Client: How does a nanobody grip a site where a β-strand, with backbone groups available for hydrogen bonding, lies beside a helix, and greasy side chains mingle with charged ones? The target is a HicB family protein from Pseudomonadota.

Target sequence: MSYLKYKGYLGTIEPDLETGELFGKLAFIRDLVTYAAETLKALEIAFQQSVDGYLEACAEVNKQPDQPFKGTFNVRISPELHRKAVLAASGHSLNAFVSDAIQEKLMRLGV

Starting nanobody: QVQLVESGGGLVQPRGSLRLSCAASGFEFSFVQMSWYRQAPGKEREMVSTISHNSDETNYSDSVKGRFTISRDNAKNTVYLHMNSLKPEDTAVYYCNAFRAKRTPWGQGTQVTVSS

Folding the sequences together gives this model.
């Protein structure tokens, strides 16, 4: 899936087949920020404008803008995997163990 | 020239209802996400609710979830805020605004007063 990118935000690209228009929203954040346009070129501009408008709106109400990918997330794994991970970390941080495991998995995938 | 005109406010008793309207002009309303904000005396302006250009997605602040409903009519260039179960804490001037790159000027707002 391809995303529009601007100032650290990602934006989706979606067609409305009934109208022939394009639309999207900022991905991986809780706040709702959407944009729309008639062409892909106009949509990229609308996306960038929506990001700038979101940041200005947050500043006006003294709100910290949501950021995608803060490095904190929740996962659910089997109790057995949880026990093995804790034991294999052997007195080291579980966070560090999981971070290393993610890095290893990504390297194996060529990422 | 961009204009936003809020209306529909008034004095209402607790647990009452009101419907606010915001008439917009000067931009392509049907492509633009719209929001409602409010400002109580002595407080900062805060976001209340947001609606996508096509109404498919909405968002609400925690203080109004389940009581307020945002809607829009793109044929009339109007966004609405239907407020139910009103509380004295909802007393404020209510404003609409658009998510655009340029700062959209605030309208005069519409006063909502919920008697105690």
């Amino acid at each position: 899936m391809s995303y529009l990118k601007y100032k650290g935000y990602l934006g989706t690209i979606e067609p409305d087949l009934e109208t022939g228009e394009l639309f999207g929203k900022l991905a991986f954040i809780r706040d709702l920020v959407t944009y729309a346009a008639e062409t892909l070129k106009a949509l990229e501009i609308a996306f960038q404008q929506s990001v700038d408008g979101y940041l200005e709106a947050c500043a006006e109400v003294n709100k910290q803008p949501d950021q995608p990918f803060k490095g904190t997330f929740n996962v659910r794994i089997s109790p057995e995997l949880h026990r093995k991970a804790v034991l294999a970390a052997s007195g080291h941080s579980l966070n560090a163990f999981v971070s290393d495991a993610i890095q290893e998995k990504l390297m194996r995938l060529g990422v | 020239q961009v204009q936003l005109v809020e209306s529909g406010g008034g004095l209402v008793q607790p647990r009452g209802s009101l419907r606010l309207s915001c008439a917009a002009s000067g931009f392509e309303f049907s492509f633009v996400q719209m929001s409602w904000y409010r400002q109580a005396p002595g407080k900062e302006r805060e976001m209340v609710s947001t609606i996508s250009h096509n109404s498919d997605e909405t968002n609400y602040s925690d203080s109004v979830k389940g009581r307020f409903t945002i809607s829009r009519d793109n044929a009339k260039n109007t966004v609405y805020l239907h407020m139910n179960s009103l509380k004295p804490e909802d007393t404020a001037v209510y404003y609409c605004n658009a998510f655009r790159a340029k700062r959209t000027p605030w309208g005069q707002g519409t006063q909502v007063t919920v008697s105690s």

Consultant: It has to match both kinds of chemistry at close range. Every structure and outcome here is a computed prediction, with no assay behind it. Numbering runs sequentially along each chain, without an antibody scheme.

Client: In CDR1, the binder's Gln33 hydrogen-bonds to the backbone of target Leu32 and Thr34 and to the Thr34 side chain, and packs against Leu32 and Val33. How does predicted affinity compare with Q33W?

Consultant: Predicted affinity is lower, and no reliable pose emerges. A bulky indole probably cannot reproduce the bonds of an amide that both donates and accepts.

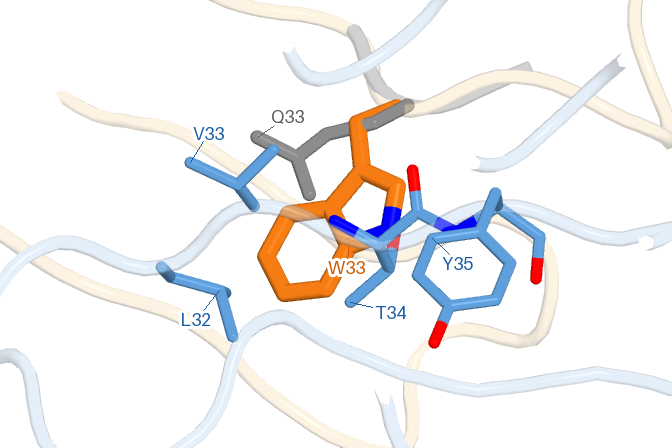
Q33W laid onto the earlier pose near target Leu32 to Tyr35, with the old side chain gray, the new one orange and target residues blue. Dashes in these pictures mark polar contacts in a single prediction; the text follows the consensus of the predictions, so the two can differ.

Client: Does Q33N/T58I/N59I make the modelled association less stable? Besides Gln33, it replaces CDR2's Thr58, which grazes target Leu32, and Asn59, which rests against it.

Consultant: Yes, it is predicted to be less stable, with no dependable pose. Asparagine keeps the amide but may fall short of the strand, though either isoleucine could also be responsible.

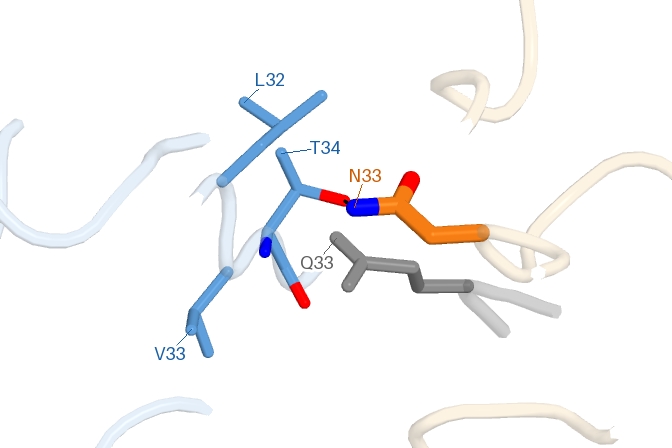
Q33N beside target Leu32, Val33 and Thr34.

Client: Glu57 in CDR2 forms a salt bridge with target Lys25 and leans on Leu32. Is the nanobody predicted to bind better with E57R?

Consultant: No, the prediction is worse, and the docking is uncertain. Reversing the charge presumably trades attraction to the lysine for repulsion.

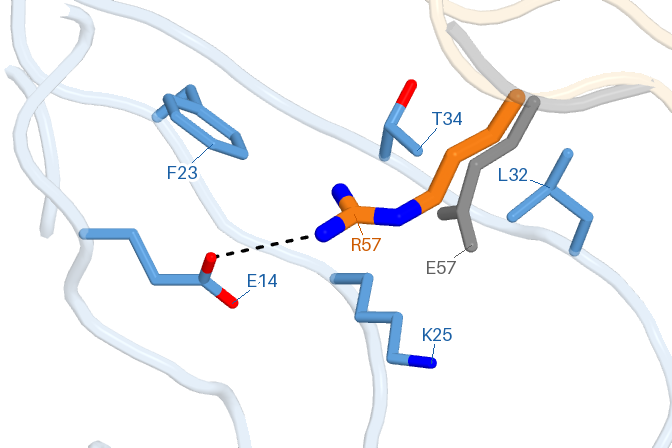
E57R with target Phe23, Lys25 and Leu32.

Client: Ala101 in CDR3 sits against Gln49 on the target's helix. Would A101K make predicted binding worse or better?

Consultant: Neither, by prediction. Lysine packs against the same glutamine, so its extra length and charge seem to add nothing. The starting design remains the running best.

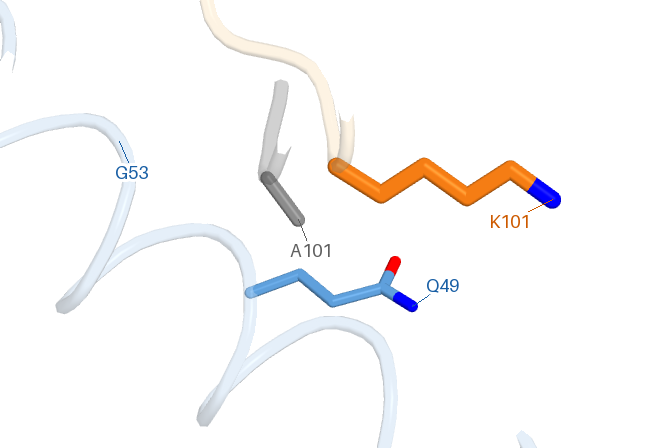
A101K near target Gln49 and Gly53.

Client: Phe99, also in CDR3, packs against target Val33 and Tyr54. How does computed affinity compare with F99R?

Consultant: It is expected to be lower, and the model finds no convincing pose. This hydrophobic patch between strand and helix probably offers little compensation for burying a charge.

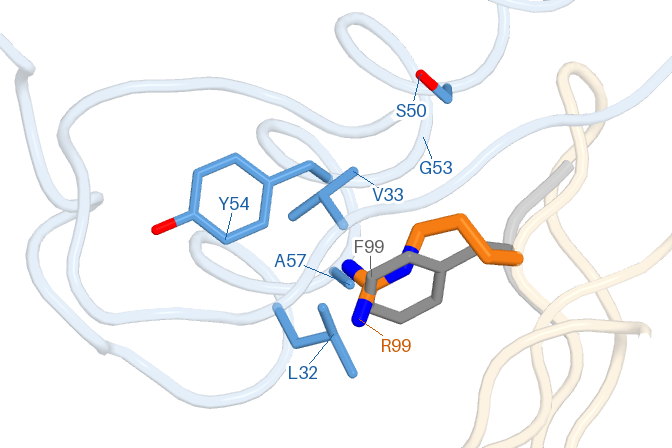
F99R among target Val33, Gly53, Tyr54 and Ala57.

Client: Does F99N, putting a neutral amide in place of that same ring, destabilize the modelled complex?

Consultant: Yes, computed stability falls, again without a trustworthy pose. Avoiding a charge is apparently insufficient, since a small polar residue would cover the patch poorly.

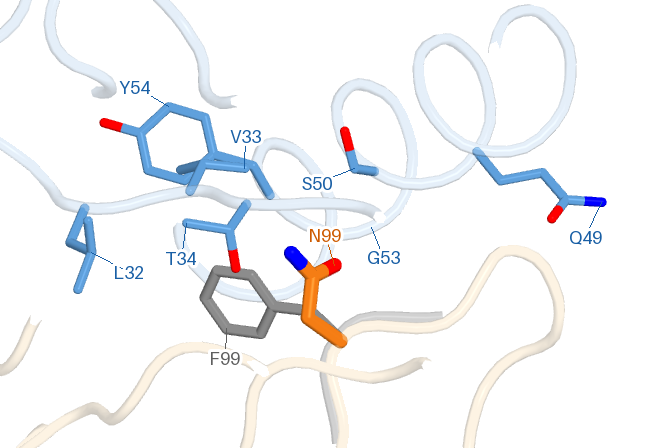
F99N laid onto the earlier pose near target Val33 and Tyr54.

Client: Is the nanobody expected to bind better with Q33M, replacing the glutamine that bonds to target Leu32 and Thr34?

Consultant: No, predicted binding is worse and the pose is unresolved. Methionine has similar reach and flexibility but no amide, which suggests that the hydrogen bonds matter more than filling the space.

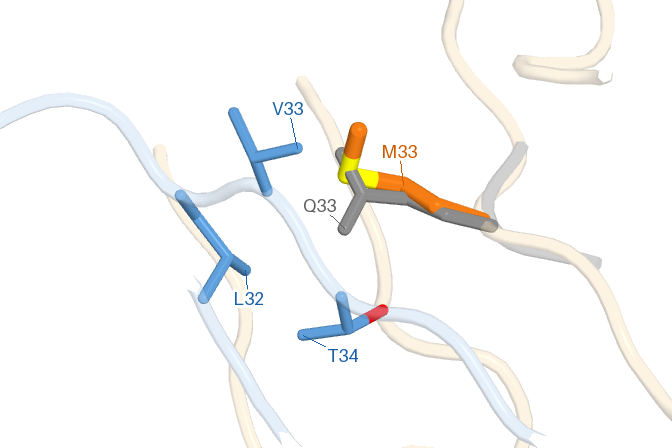
Q33M laid onto the earlier pose beside target Leu32, Val33 and Thr34.

Client: Lys102 in CDR3 only brushes target Glu56. Would K102G hurt or help?

Consultant: It is predicted to help, and becomes the running best. The Gly102 backbone hydrogen-bonds to Glu56, and the binder's Ala101 gains contact with target Asp52. Glycine's conformational freedom may let the loop settle against the helix, which a nearby positive charge does not guarantee.

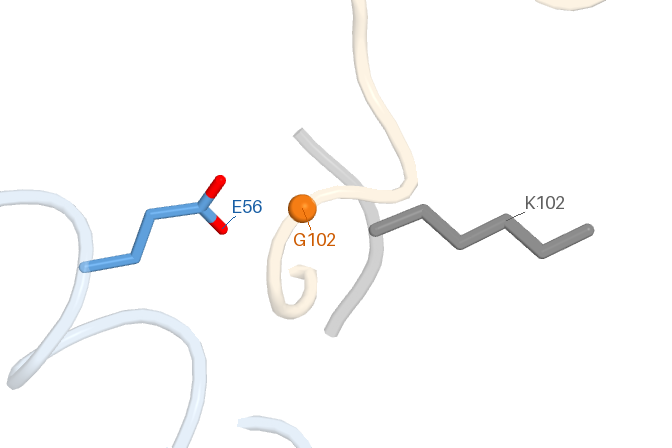
K102G beside target Glu56.

Client: Suppose a variant differs from the running best only by E57S, replacing the glutamate paired with target Lys25. How does its expected affinity compare?

Consultant: Modelled affinity is lower, with no reliable pose. Serine brings no repulsion, so together with the arginine variant this points to the value of the glutamate itself, probably through its salt bridge.

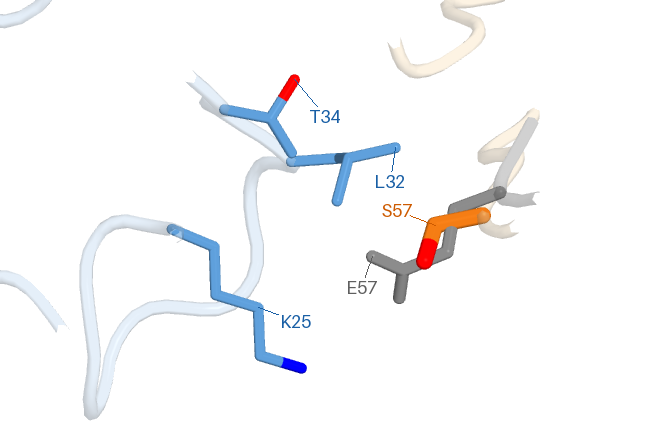
E57S near target Lys25, Leu32 and Thr34.

Client: Does Q33L/A101T/R103Y make the computed association less stable? Gln33 bonds to the target's strand, and Ala101 packs against target Gln49 and Asp52. Arg103, initially paired with target Glu60, now just skims Gln49.

Consultant: Yes, far less stable in the prediction, and no clear pose forms. Losing the Gln33 amide fits the earlier variants, but the CDR3 edits may share the blame.

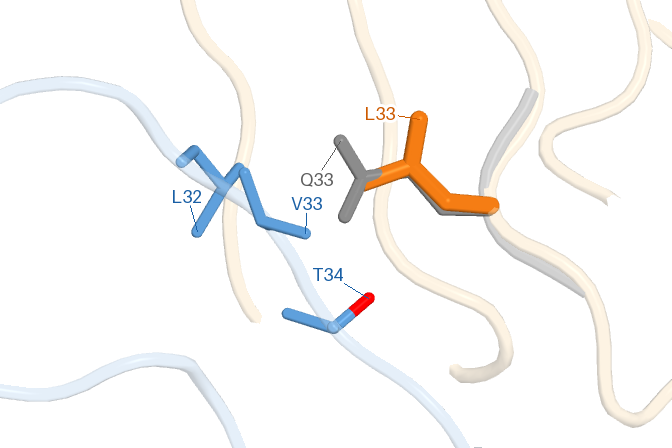
Q33L laid onto the earlier pose beside target Leu32, Val33 and Thr34.

Client: Is the nanobody predicted to bind better with Q33L/N59T/F99Y? Along with Gln33, that changes Asn59, now lightly touching target Arg30 and Leu32, and Phe99, against target Val33 and Tyr54.

Consultant: No, it is computed to bind worse, without a settled pose. The missing amide is again a suspect, so this says little about tyrosine at 99 or threonine at 59.

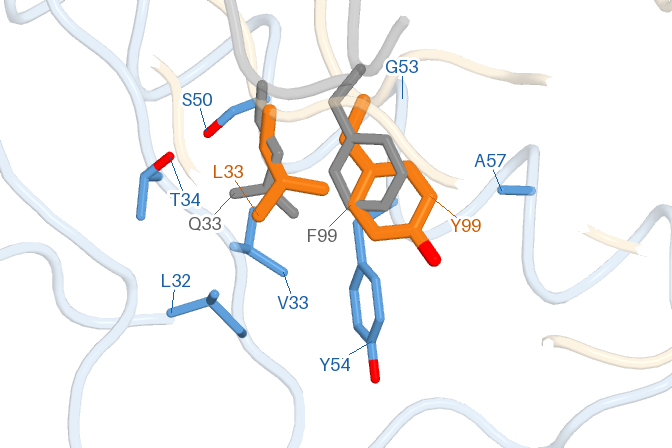
F99Y and Q33L with target Leu32, Val33, Thr34 and Tyr54.

Client: Would A101G, removing the methyl group that meets target Gln49 and Asp52, make modelled binding worse or better?

Consultant: Better, by prediction, and it joins K102G in the running best. Gly101 makes a backbone-to-backbone hydrogen bond with Gln49. Since lysine adds nothing here, the opportunity seems to lie in the main chain, which consecutive glycines may bring closer to the helix.

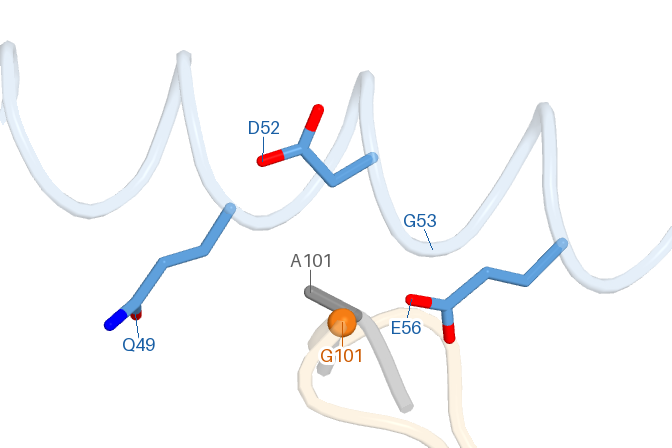
A101G with target Gln49, Asp52, Gly53 and Glu56.

Client: Phe99 now lies against target Val33 and Ala57. How does computed affinity compare with F99D?

Consultant: Predicted affinity is far lower. Aspartate makes only glancing contact with target Ser50, and the binder's Gln33 loses its packing on target Leu32, although Asn59 gains some there. A short carboxylate is probably costly to strip of water and leaves the hydrophobic patch uncovered.

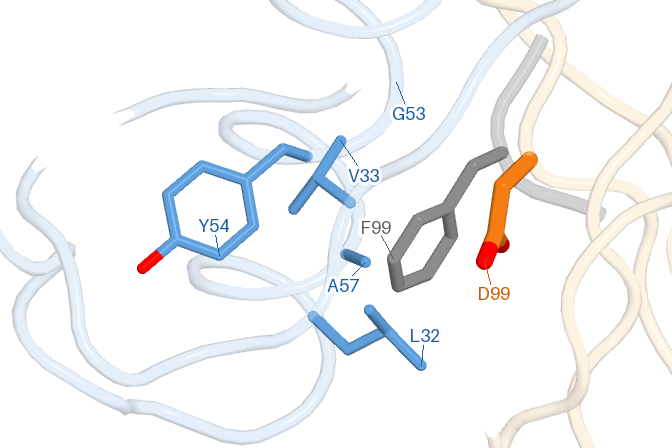
F99D among target Val33, Gly53, Tyr54 and Ala57.

Client: Does F99I/R100S/G102N destabilize the modelled complex? Phe99 covers that patch, Arg100 grazes target Gln49 and Gly53, and the Gly102 backbone bonds to target Glu56.

Consultant: Yes, predicted stability drops sharply, and the pose is in doubt. Isoleucine is hydrophobic, but its branching next to the backbone may fit badly, or asparagine may restrict the loop. With Arg100 also replaced, the causes cannot be separated.

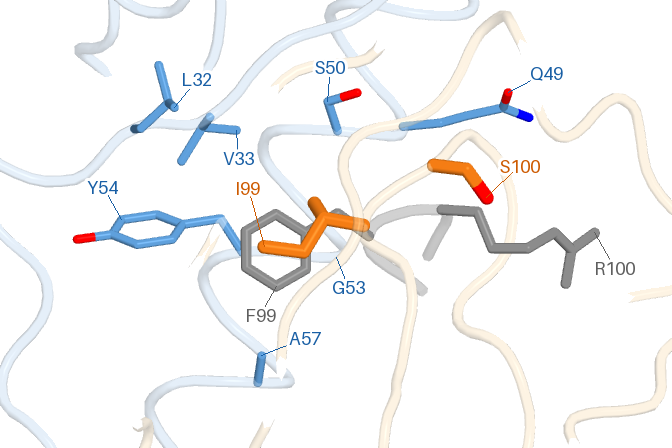
F99I and R100S near target Val33, Gln49, Gly53 and Tyr54.

Client: Is the nanobody expected to bind better with V32T/F99L/T104N? The binder's Val32 has no consistent target contact, Phe99 meets target Val33 and Ala57, and Thr104 brushes target Glu56.

Consultant: Yes, predicted binding improves, and all three edits enter the running best. Leu99 packs against target Val33, Gly53 and Tyr54, while Gln33 gives up its packing on target Leu32. Thr32 still has no regular partner, and Asn104 only brushes Glu56. A better fit for leucine is plausible, but no variant isolates it.

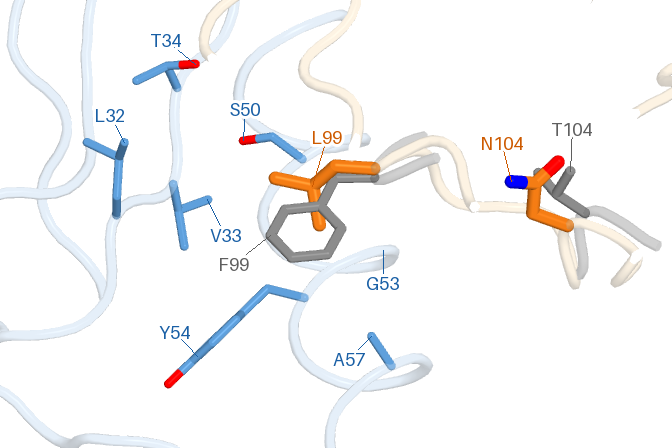
F99L and T104N with target Val33, Gly53, Tyr54 and Ala57.

Client: Phe31 in CDR1 spreads across target Glu21, Ala36, Ala37 and Glu38. Would F31L make predicted binding worse or better?

Consultant: Much worse, according to the model, which finds no credible pose. A broad, flat ring probably covers the alanines and the glutamates' methylene groups in a way leucine cannot. Hydrophobicity alone seems insufficient here.

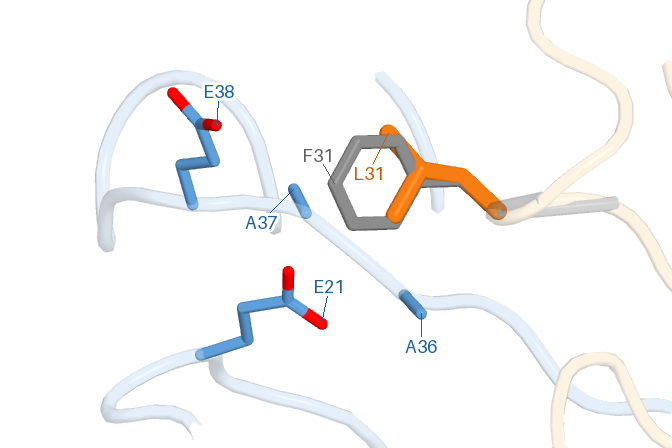
F31L laid onto the earlier pose near target Glu21, Ala36, Ala37 and Glu38.

Client: Ser52 in CDR2 sits against target Thr34. How does modelled affinity compare with S52N?

Consultant: It is predicted to be far lower, with no dependable pose. The larger side chain may crowd Thr34, which also bonds to the binder's Gln33, though that is only an inference.

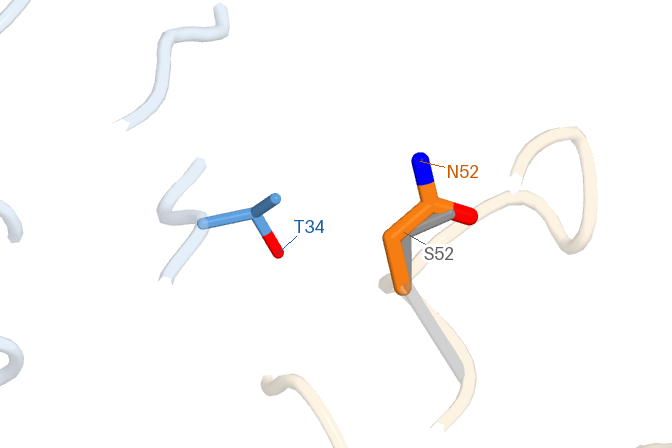
S52N laid onto the earlier pose beside target Thr34.

Client: Does H53R/G101S/N104Q make the predicted association less stable? His53 in CDR2 packs against target Phe23 and Ala36, Gly101 bonds to the backbone of target Gln49, and Asn104 skims target Glu56.

Consultant: Yes, the computed loss is large, and the nanobody adopts a different pose. Arg53 and Gln104 find no lasting partners, while Ser101 merely grazes target Thr34. Losing the histidine's packing, the glycine's freedom or both could explain it.

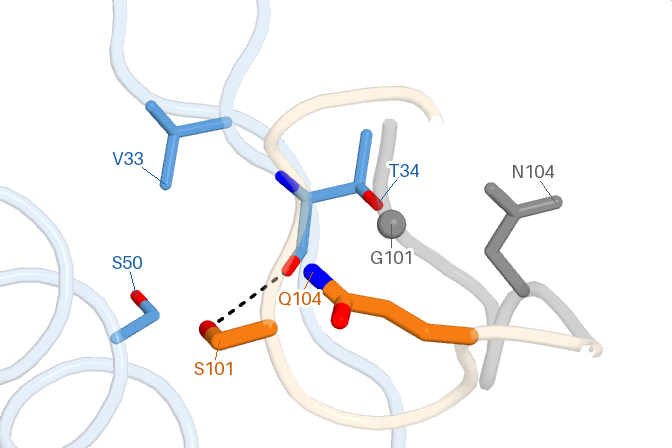
G101S and N104Q near target Val33, Thr34 and Ser50, with the old binder laid onto the new pose.

Client: Which design comes out best overall?

Consultant: The one carrying V32T/F99L/A101G/K102G/T104N. It is predicted to bind far better than the starting nanobody, and its interface is modelled with confidence.

Final sequence: QVQLVESGGGLVQPRGSLRLSCAASGFEFSFTQMSWYRQAPGKEREMVSTISHNSDETNYSDSVKGRFTISRDNAKNTVYLHMNSLKPEDTAVYYCNALRGGRNPWGQGTQVTVSS

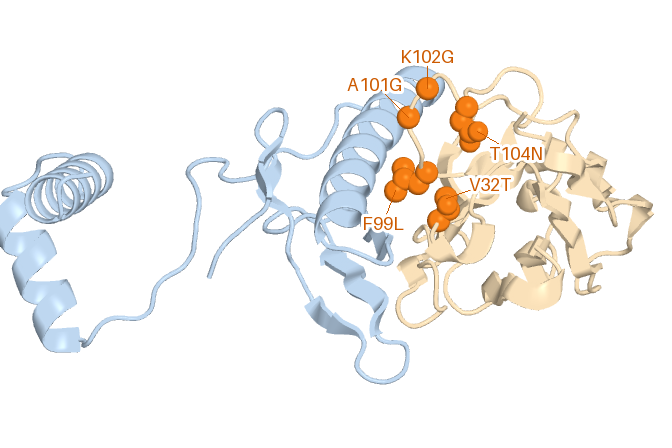
The whole final complex, with the target pale blue, the binder pale orange and side chains that differ from the start as orange spheres.

Client: So what does this target want from a binder?

Consultant: Along the target's strands, the predictions favor keeping the starting chemistry. That means the binder's Gln33 bonding to target Leu32 and Thr34, an aromatic Phe31 over target Ala36 and Ala37, a small Ser52 beside target Thr34, and an acidic Glu57 facing target Lys25. His53 against target Phe23 also looks worth keeping, though it is never changed alone.

Toward the helix, they favor leucine or phenylalanine at binder position 99, covering target Val33 and its neighbors. They also favor glycines at 101 and 102, whose backbones bond to target Gln49 and Glu56. The Arg103 backbone bonds to Glu56 too. Framework residues Tyr37, Glu44, Arg45 and Trp106 meet the target around Glu60, Val61 and Asn62, but their importance is untested.

The predictions argue against charged or small polar residues at binder position 99, removing the amide at 33, losing the acid at 57, shrinking 31 or enlarging 52.